Q: The target is human RNA-binding protein 26 (RBM26): TKLELRKVPPELNNISKLNEHFSRFGTLVNLQVAYNGDPEGALIQFATYEEAKKAISSTEAVLNNRFIKVYWHRE

The starting antibody Fv, numbered sequentially along each chain, is: VH: QVQLQESGAGLVKPSETLSLTCGVAGGSFSGYYWSWIRQPPGKGLEWIGEIVHSGSRFYNPSLKSRVTISVDTSKSQFSLKLSSVTAADTAVYYCARSPFFDMDTGWFDYWGQGTLVTVSS VL: DIQMTQSPSILSASVGDRVTITCRASQSISSWLAWYQQKPGKAPTLVIYDASSLESGVPSRFSGTESGTEFTLTISSLQPDDFATYYCQQYTRYPLTFGQGTKLEIK

Here is the predicted structure of the unmutated complex.
Amino acid sequence: TKLELRKVPPELNNISKLNEHFSRFGTLVNLQVAYNGDPEGALIQFATYEEAKKAISSTEAVLNNRFIKVYWHRE
Amino acid sequence: QVQLQESGAGLVKPSETLSLTCGVAGGSFSGYYWSWIRQPPGKGLEWIGEIVHSGSRFYNPSLKSRVTISVDTSKSQFSLKLSSVTAADTAVYYCARSPFFDMDTGWFDYWGQGTLVTVSS
Amino acid sequence: DIQMTQSPSILSASVGDRVTITCRASQSISSWLAWYQQKPGKAPTLVIYDASSLESGVPSRFSGTESGTEFTLTISSLQPDDFATYYCQQYTRYPLTFGQGTKLEIK
């Protein structure tokens, strides 16, 4: 249920911007900016797997930036 | 097989707006990013910005306050307006295509022939 | 912004030589780098994408390699058609940026 973002420009890596984009796919239960000490990283957690899958499968550019990368989070 | 061609005035007065159009023939307009790139005489290349058929766009921060890129999908055309030009904006202007992402694309596979725009003092 | 620095600025060589042009990124760009050839009065043309993948129709004497943030274009046996200016370009993040160019001249 967790997605990890990389290469998020620091000026866009904030809770408001990330929530604006990702809440369209489902209910966000956790949202962390500067994840794991990476100022360009973020963690997005949805309430369900189906919501997370919908988000990572989307072809729409994250925050209108086609270079932001979305991965499944590995524990 | 895809062909890109720049058109517009080659001479622009200082403080006015540079305006160019790129016509796209021989291929699909959707599925690609469309860019403007310029090259001052004897110098290197500068990416100006890009647009996709839906109208989503991104501009080089160095120019963003003066740049507008627009698309007309019904005519397979996209355009550049650069306001408040100075002599520093004299360059050959190219339009160029990037393949739509499957992953990690961003190279330019087709370029127009380029058009010189001179800003006269 | 990611700065791309090419070296040398000018390279003089003879037909048949093996030549190497280098491009260094100011930060990591993975393999997201392209090389272009530009002849006077013409638009650039794509030679290499993804650091090492040869564009269709480009002669096999062209090759690309990478090590860390340093990228290399090699022409194994220089031909008369290869005298041109070469540019690298990164596409890992906005804005897209080019190196300043390397002019390859006949010796």

A: Every structure and every effect on binding here is a computational prediction, not a measurement.

Q: The first step is VH V52T + VL R93W. V52 has no steady target contact, while R93 forms a salt bridge with target E40. If we make these mutations, do we lose affinity?

A: Yes, predicted affinity falls, and the starting design remains the parent. The variant cannot be placed reliably on the target. Losing the salt bridge may contribute, but neither mutation is tested alone.

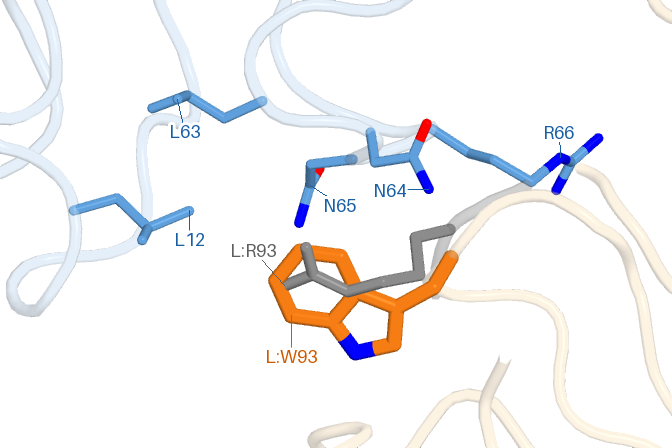
VL R93W near target L12 and L63 to R66, with the parent overlaid on the new pose, the old side chain gray, the new one orange and target residues blue. The close-ups each come from a single predicted structure, whose polar contacts are dashed; the description keeps to bonds found in a majority of the models.

Q: In VH F101D + D104Y, F101 has no steady contact to give up, and D104 has a salt bridge with target K69. Is the variant a worse binder than the parent?

A: Yes, it is predicted to bind worse, with no dependable pose. Rearranging charge and aromatic bulk may disturb CDR-H3, though that is only an inference.

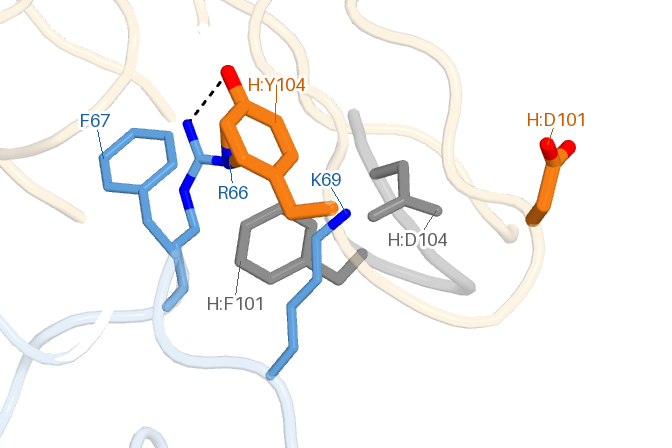
VH F101D + D104Y, with target R66, F67 and K69.

Q: VH V52Y + R57T replaces the noncontacting valine and an arginine whose backbone hydrogen-bonds to target N64. Does it weaken the interaction?

A: No, the modelled interaction tightens slightly, and this becomes the parent. T57 keeps the backbone bond, Y52 makes no steady contact, and VH M103 gains a backbone hydrogen bond to target K69. The benefit may be indirect, since contacts at the mutated positions do not explain it.

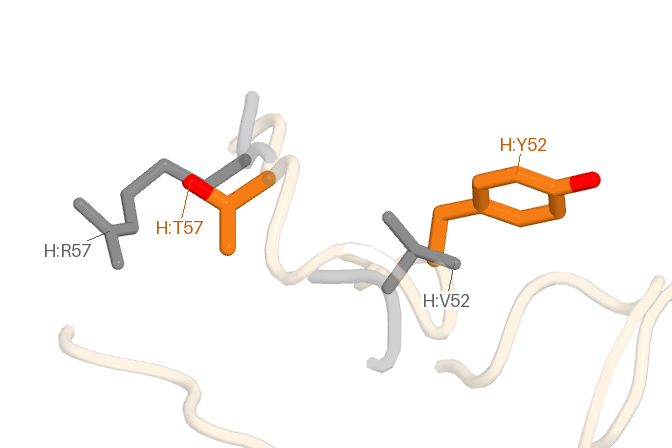
VH V52Y + R57T, with no target residue close enough to draw.

Q: VH E50K + T57R changes the salt-bridge partner of target R66 and the threonine bonded to target N64. Does this variant hold on as well as the parent?

A: No, it is expected to hold on far less well, and its placement is uncertain. Arginine at 57 was compatible with the starting interface, so suspicion falls on lysine putting a positive charge against R66.

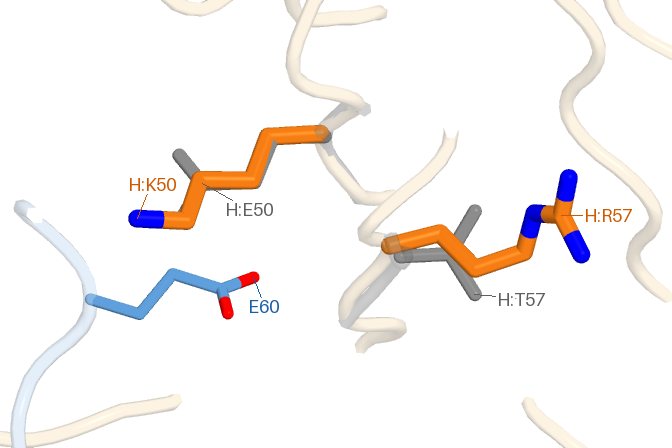
VH E50K + T57R near target E60, with the parent overlaid on the new pose.

Q: VL T92 hydrogen-bonds to target K7 through both backbone and side chain. Compare VL T92Y with the parent: which binds more tightly?

A: Neither; they look equivalent in the prediction, so T92 stays. Tyrosine keeps the backbone bond and lies against K7. VL Y91 gains packing with target F67, while VH M103 loses its bond to target K69. These trades may cancel out.

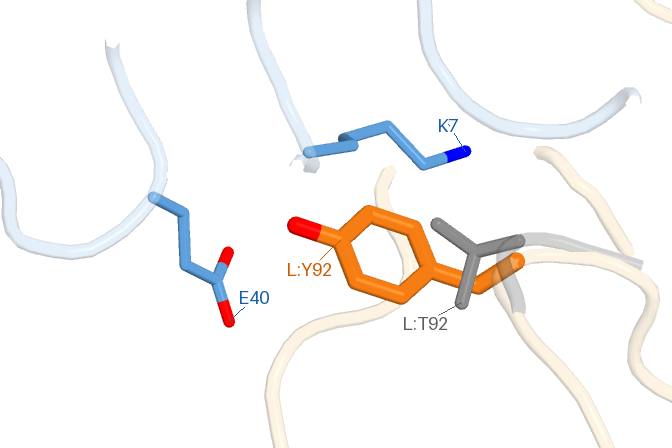
VL T92Y, with target K7 and E40.

Q: VH T57 has its backbone bond to target N64, and VH G106 just grazes target R66 and F67. Does VH T57R + G106Y give the target a stronger partner?

A: No, a weaker one is predicted, without a trustworthy pose. Tyrosine may crowd the site or disfavor a loop shape that glycine allows, but its effect cannot be separated from that of T57R.

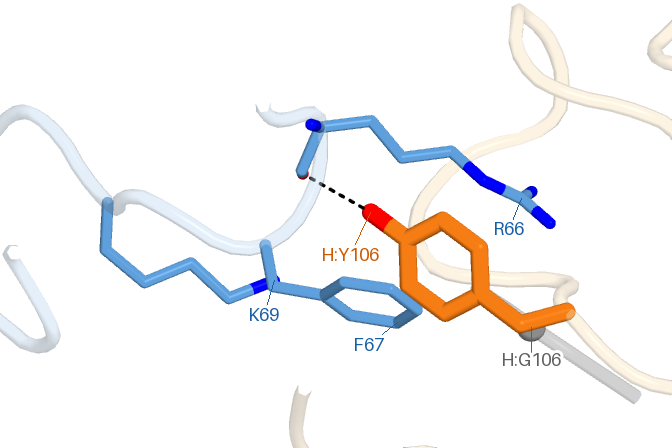
VH G106Y, with target R66, F67 and K69.

Q: VH F58 only brushes target N64. If we make VH F58N, do we lose affinity?

A: No, we gain a great deal of predicted affinity, and this becomes the parent. N58 hydrogen-bonds to the backbone of N64, suggesting that a small amide suits this target loop better than a phenyl ring.

Elsewhere in VH, Y52 gains a hydrogen bond to the backbone of target T59, T105 gains one to target R66, and F100 settles against target A61. VH S56 loses its bond to N64, and VH D104 its salt bridge with target K69, so that bridge appears dispensable.

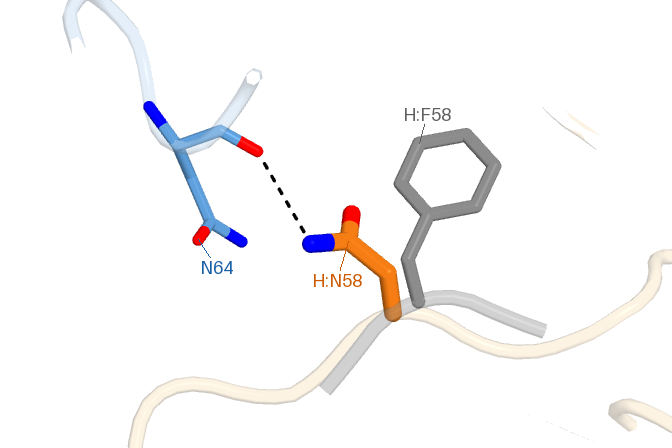
VH F58N, with target N64.

Q: VH M103 rests against target K69 and bonds to it through its own backbone. VH T105 hydrogen-bonds to target R66 and packs against R66 and F67. Is the binder worse after VH M103E + T105Y?

A: Yes, it is predicted to bind far worse. E103 has no steady contact, and Y105 makes only a backbone bond to R66. VH Y52 and F100 also lose contacts, although VH F101 and D104 gain some. A charge at 103 and a bulky ring at 105 may each spoil close packing.

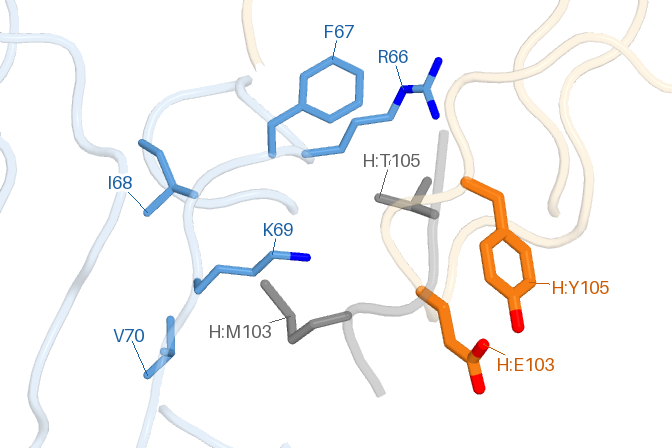
VH M103E + T105Y, with target R66 to V70.

Q: VH E50K + N58Y replaces the glutamate that packs and pairs with target R66 and the asparagine bonded to the backbone of target N64. Does it weaken the interaction?

A: Yes, the computed interaction is much weaker, and no reliable pose emerges. Both variants carrying E50K fare very poorly, which fits repulsion from R66, though losing the N58 amide could also matter here.

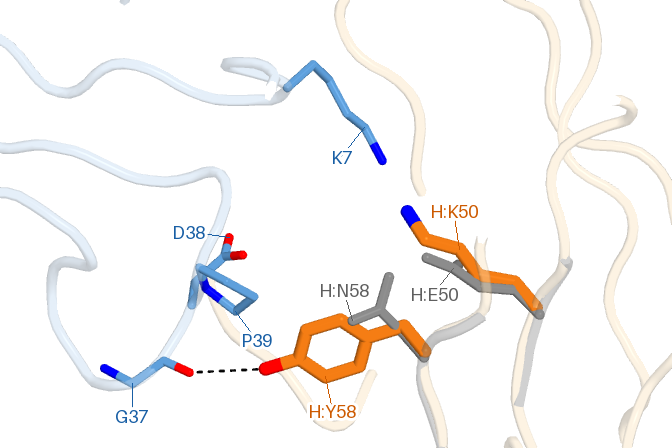
VH E50K + N58Y near target K7, G37, D38 and P39, with the parent overlaid on the new pose.

Q: VH M103L + VL L96E changes the methionine on target K69 and a leucine lying against target F67. Does the variant still hold on as well?

A: No, it holds on less well in the prediction. L103 keeps the K69 contacts and reaches target Y71, while E96 still touches F67 and adds a salt bridge with target R66. However, VH T105 loses its packing on both R66 and F67. That loss, or the cost of burying a charge beside a phenyl ring, may outweigh the new bridge.

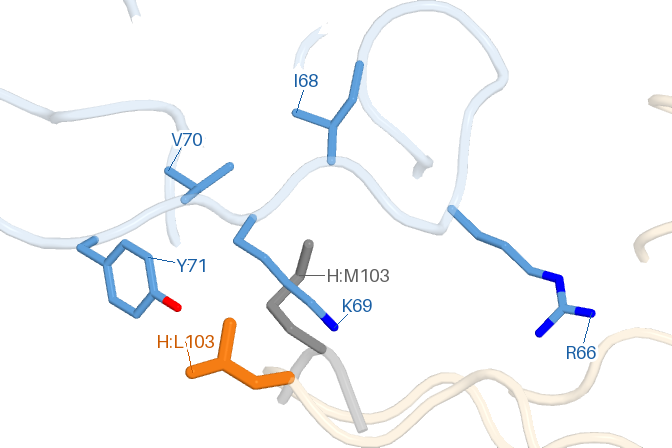
VH M103L, with target R66 and I68 to Y71.

Q: VH M103W + VL T92D changes that same methionine and the threonine hydrogen-bonded to target K7. Which binds more tightly, variant or parent?

A: The variant is predicted to, and it becomes the parent. W103 keeps the backbone bond to target K69, packs against target I56, V62, K69 and V70, and hydrogen-bonds to the backbone of I56. D92 keeps its backbone bond to K7 and forms a salt bridge with it. The indole plausibly fills a hydrophobic patch between helix and strand while aspartate complements the lysine, and either or both could supply the gain.

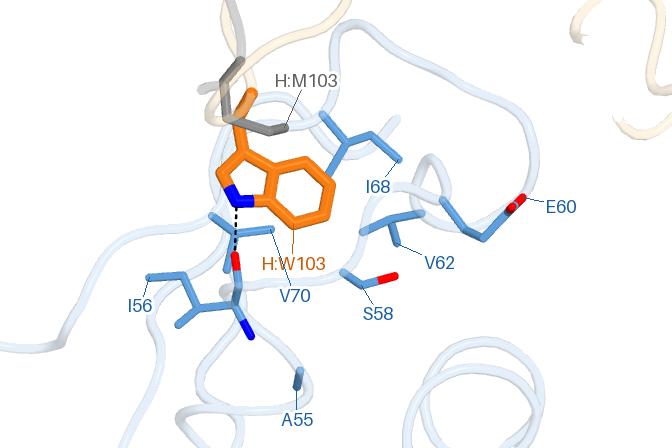
VH M103W, with target residues including I56, V62, I68 and V70.

Q: VH S56 makes glancing contact with target N64, and VL Y94 lies against target N65 and F67. Does VH S56Y + VL Y94D make a stronger partner?

A: No, the prediction is a weaker one. Y56 packs against N64, and VH Y52 and W103 gain contacts with target E60, but D94 touches only F67, and VH T57 and N58 both lose their bonds to N64. The smaller residue at 94, the larger one at 56, or both may shift the grip on this loop.

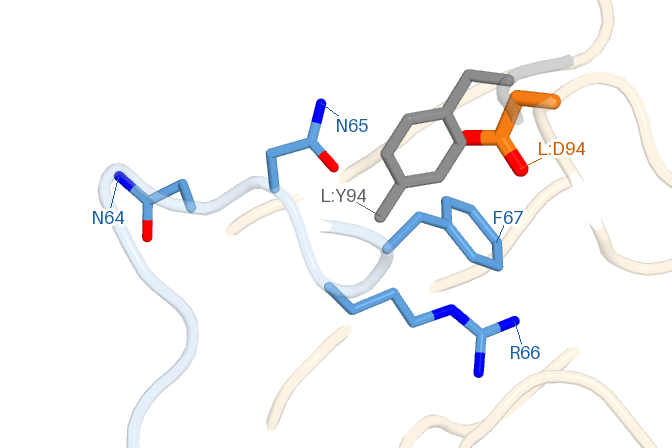
VL Y94D, with target N64 to F67.

Q: VH N58S + VL Y94N replaces that tyrosine again, along with the asparagine bonded to the backbone of target N64. Do we lose affinity?

A: Yes, predicted affinity falls. S58 makes no steady contact, and N94 keeps target F67 but not N65. VH T57 loses its bond to N64, and VH E50 and S98 each lose a contact with target R66. Serine may be too short to reach, and asparagine too small to stand in for the ring.

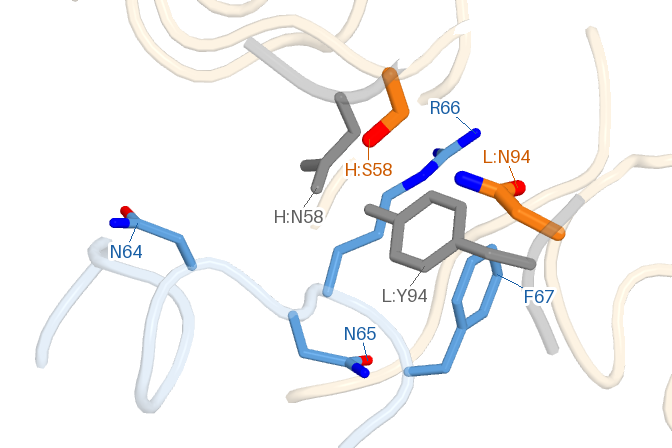
VH N58S + VL Y94N, with target N64 to F67.

Q: VH F100 packs against target T59, A61 and R66, while VH T105 bonds to R66 and rests against it and target F67. Is the binder worse after VH F100S + T105E?

A: Yes, it is expected to bind far worse. S100 has no steady contact, and E105 makes only a backbone bond to R66, with no salt bridge despite its charge. VH E50, Y52 and S98 lose contacts too, although VH D104 regains its bridge to target K69. Lost packing around R66 is a likely cause.

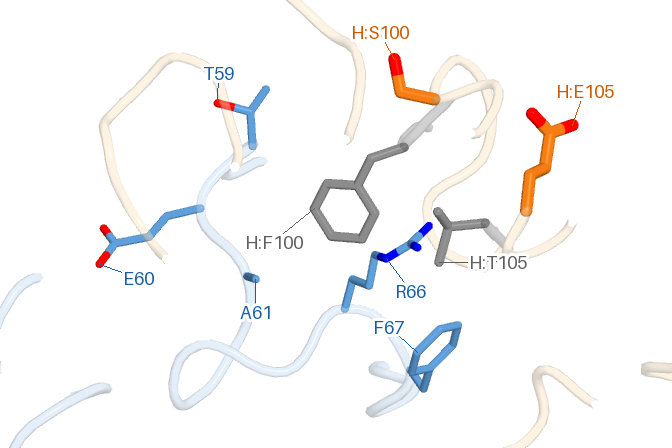
VH F100S + T105E, with target T59, E60, A61, R66 and F67.

Q: Which design ranks best overall?

A: The one carrying VH V52Y + R57T + F58N + M103W and VL T92D. It has a confidently modelled interface and is predicted to bind far better than the start.

Its sequence is: VH: QVQLQESGAGLVKPSETLSLTCGVAGGSFSGYYWSWIRQPPGKGLEWIGEIYHSGSTNYNPSLKSRVTISVDTSKSQFSLKLSSVTAADTAVYYCARSPFFDWDTGWFDYWGQGTLVTVSS VL: DIQMTQSPSILSASVGDRVTITCRASQSISSWLAWYQQKPGKAPTLVIYDASSLESGVPSRFSGTESGTEFTLTISSLQPDDFATYYCQQYDRYPLTFGQGTKLEIK

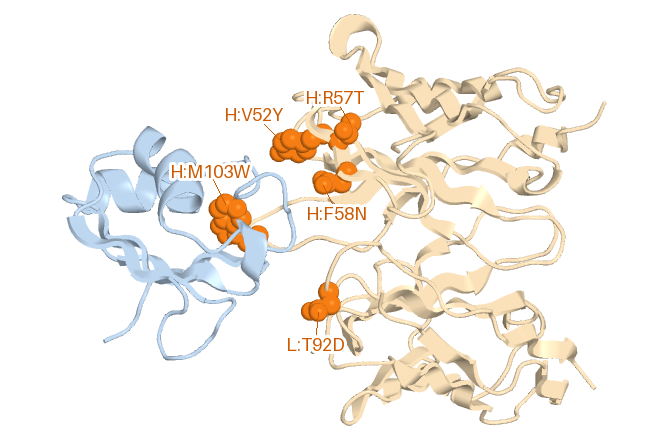
The whole final complex, with the target pale blue, the binder pale orange and side chains that differ from the start as orange spheres.

Q: What does this target want from a binder?

A: The predictions favor a close grip on the target loop from N64 to F67. Around target R66, that means an acid at VH 50, aromatic rings at VH 33 and 100, and small hydroxyl side chains at VH 98 and 105. Target F67 is met by VL Y91, Y94 and L96. Asparagine at VH 58, reaching the backbone of target N64, is the one gain traced to a single mutation. Tryptophan at VH 103 against the hydrophobic patch and aspartate at VL 92 beside target K7 are favored as a pair.

The predictions disfavor variants with a positive charge at VH 50, bulky rings at VH 105 or 106, smaller polar replacements for VH F100 or VL Y94, or acids at VH 103, VH 105 or VL 96. All of these warnings come from paired mutations, but they suggest that a nearby lysine or arginine is not enough reason to add an acid where the interface relies on packing.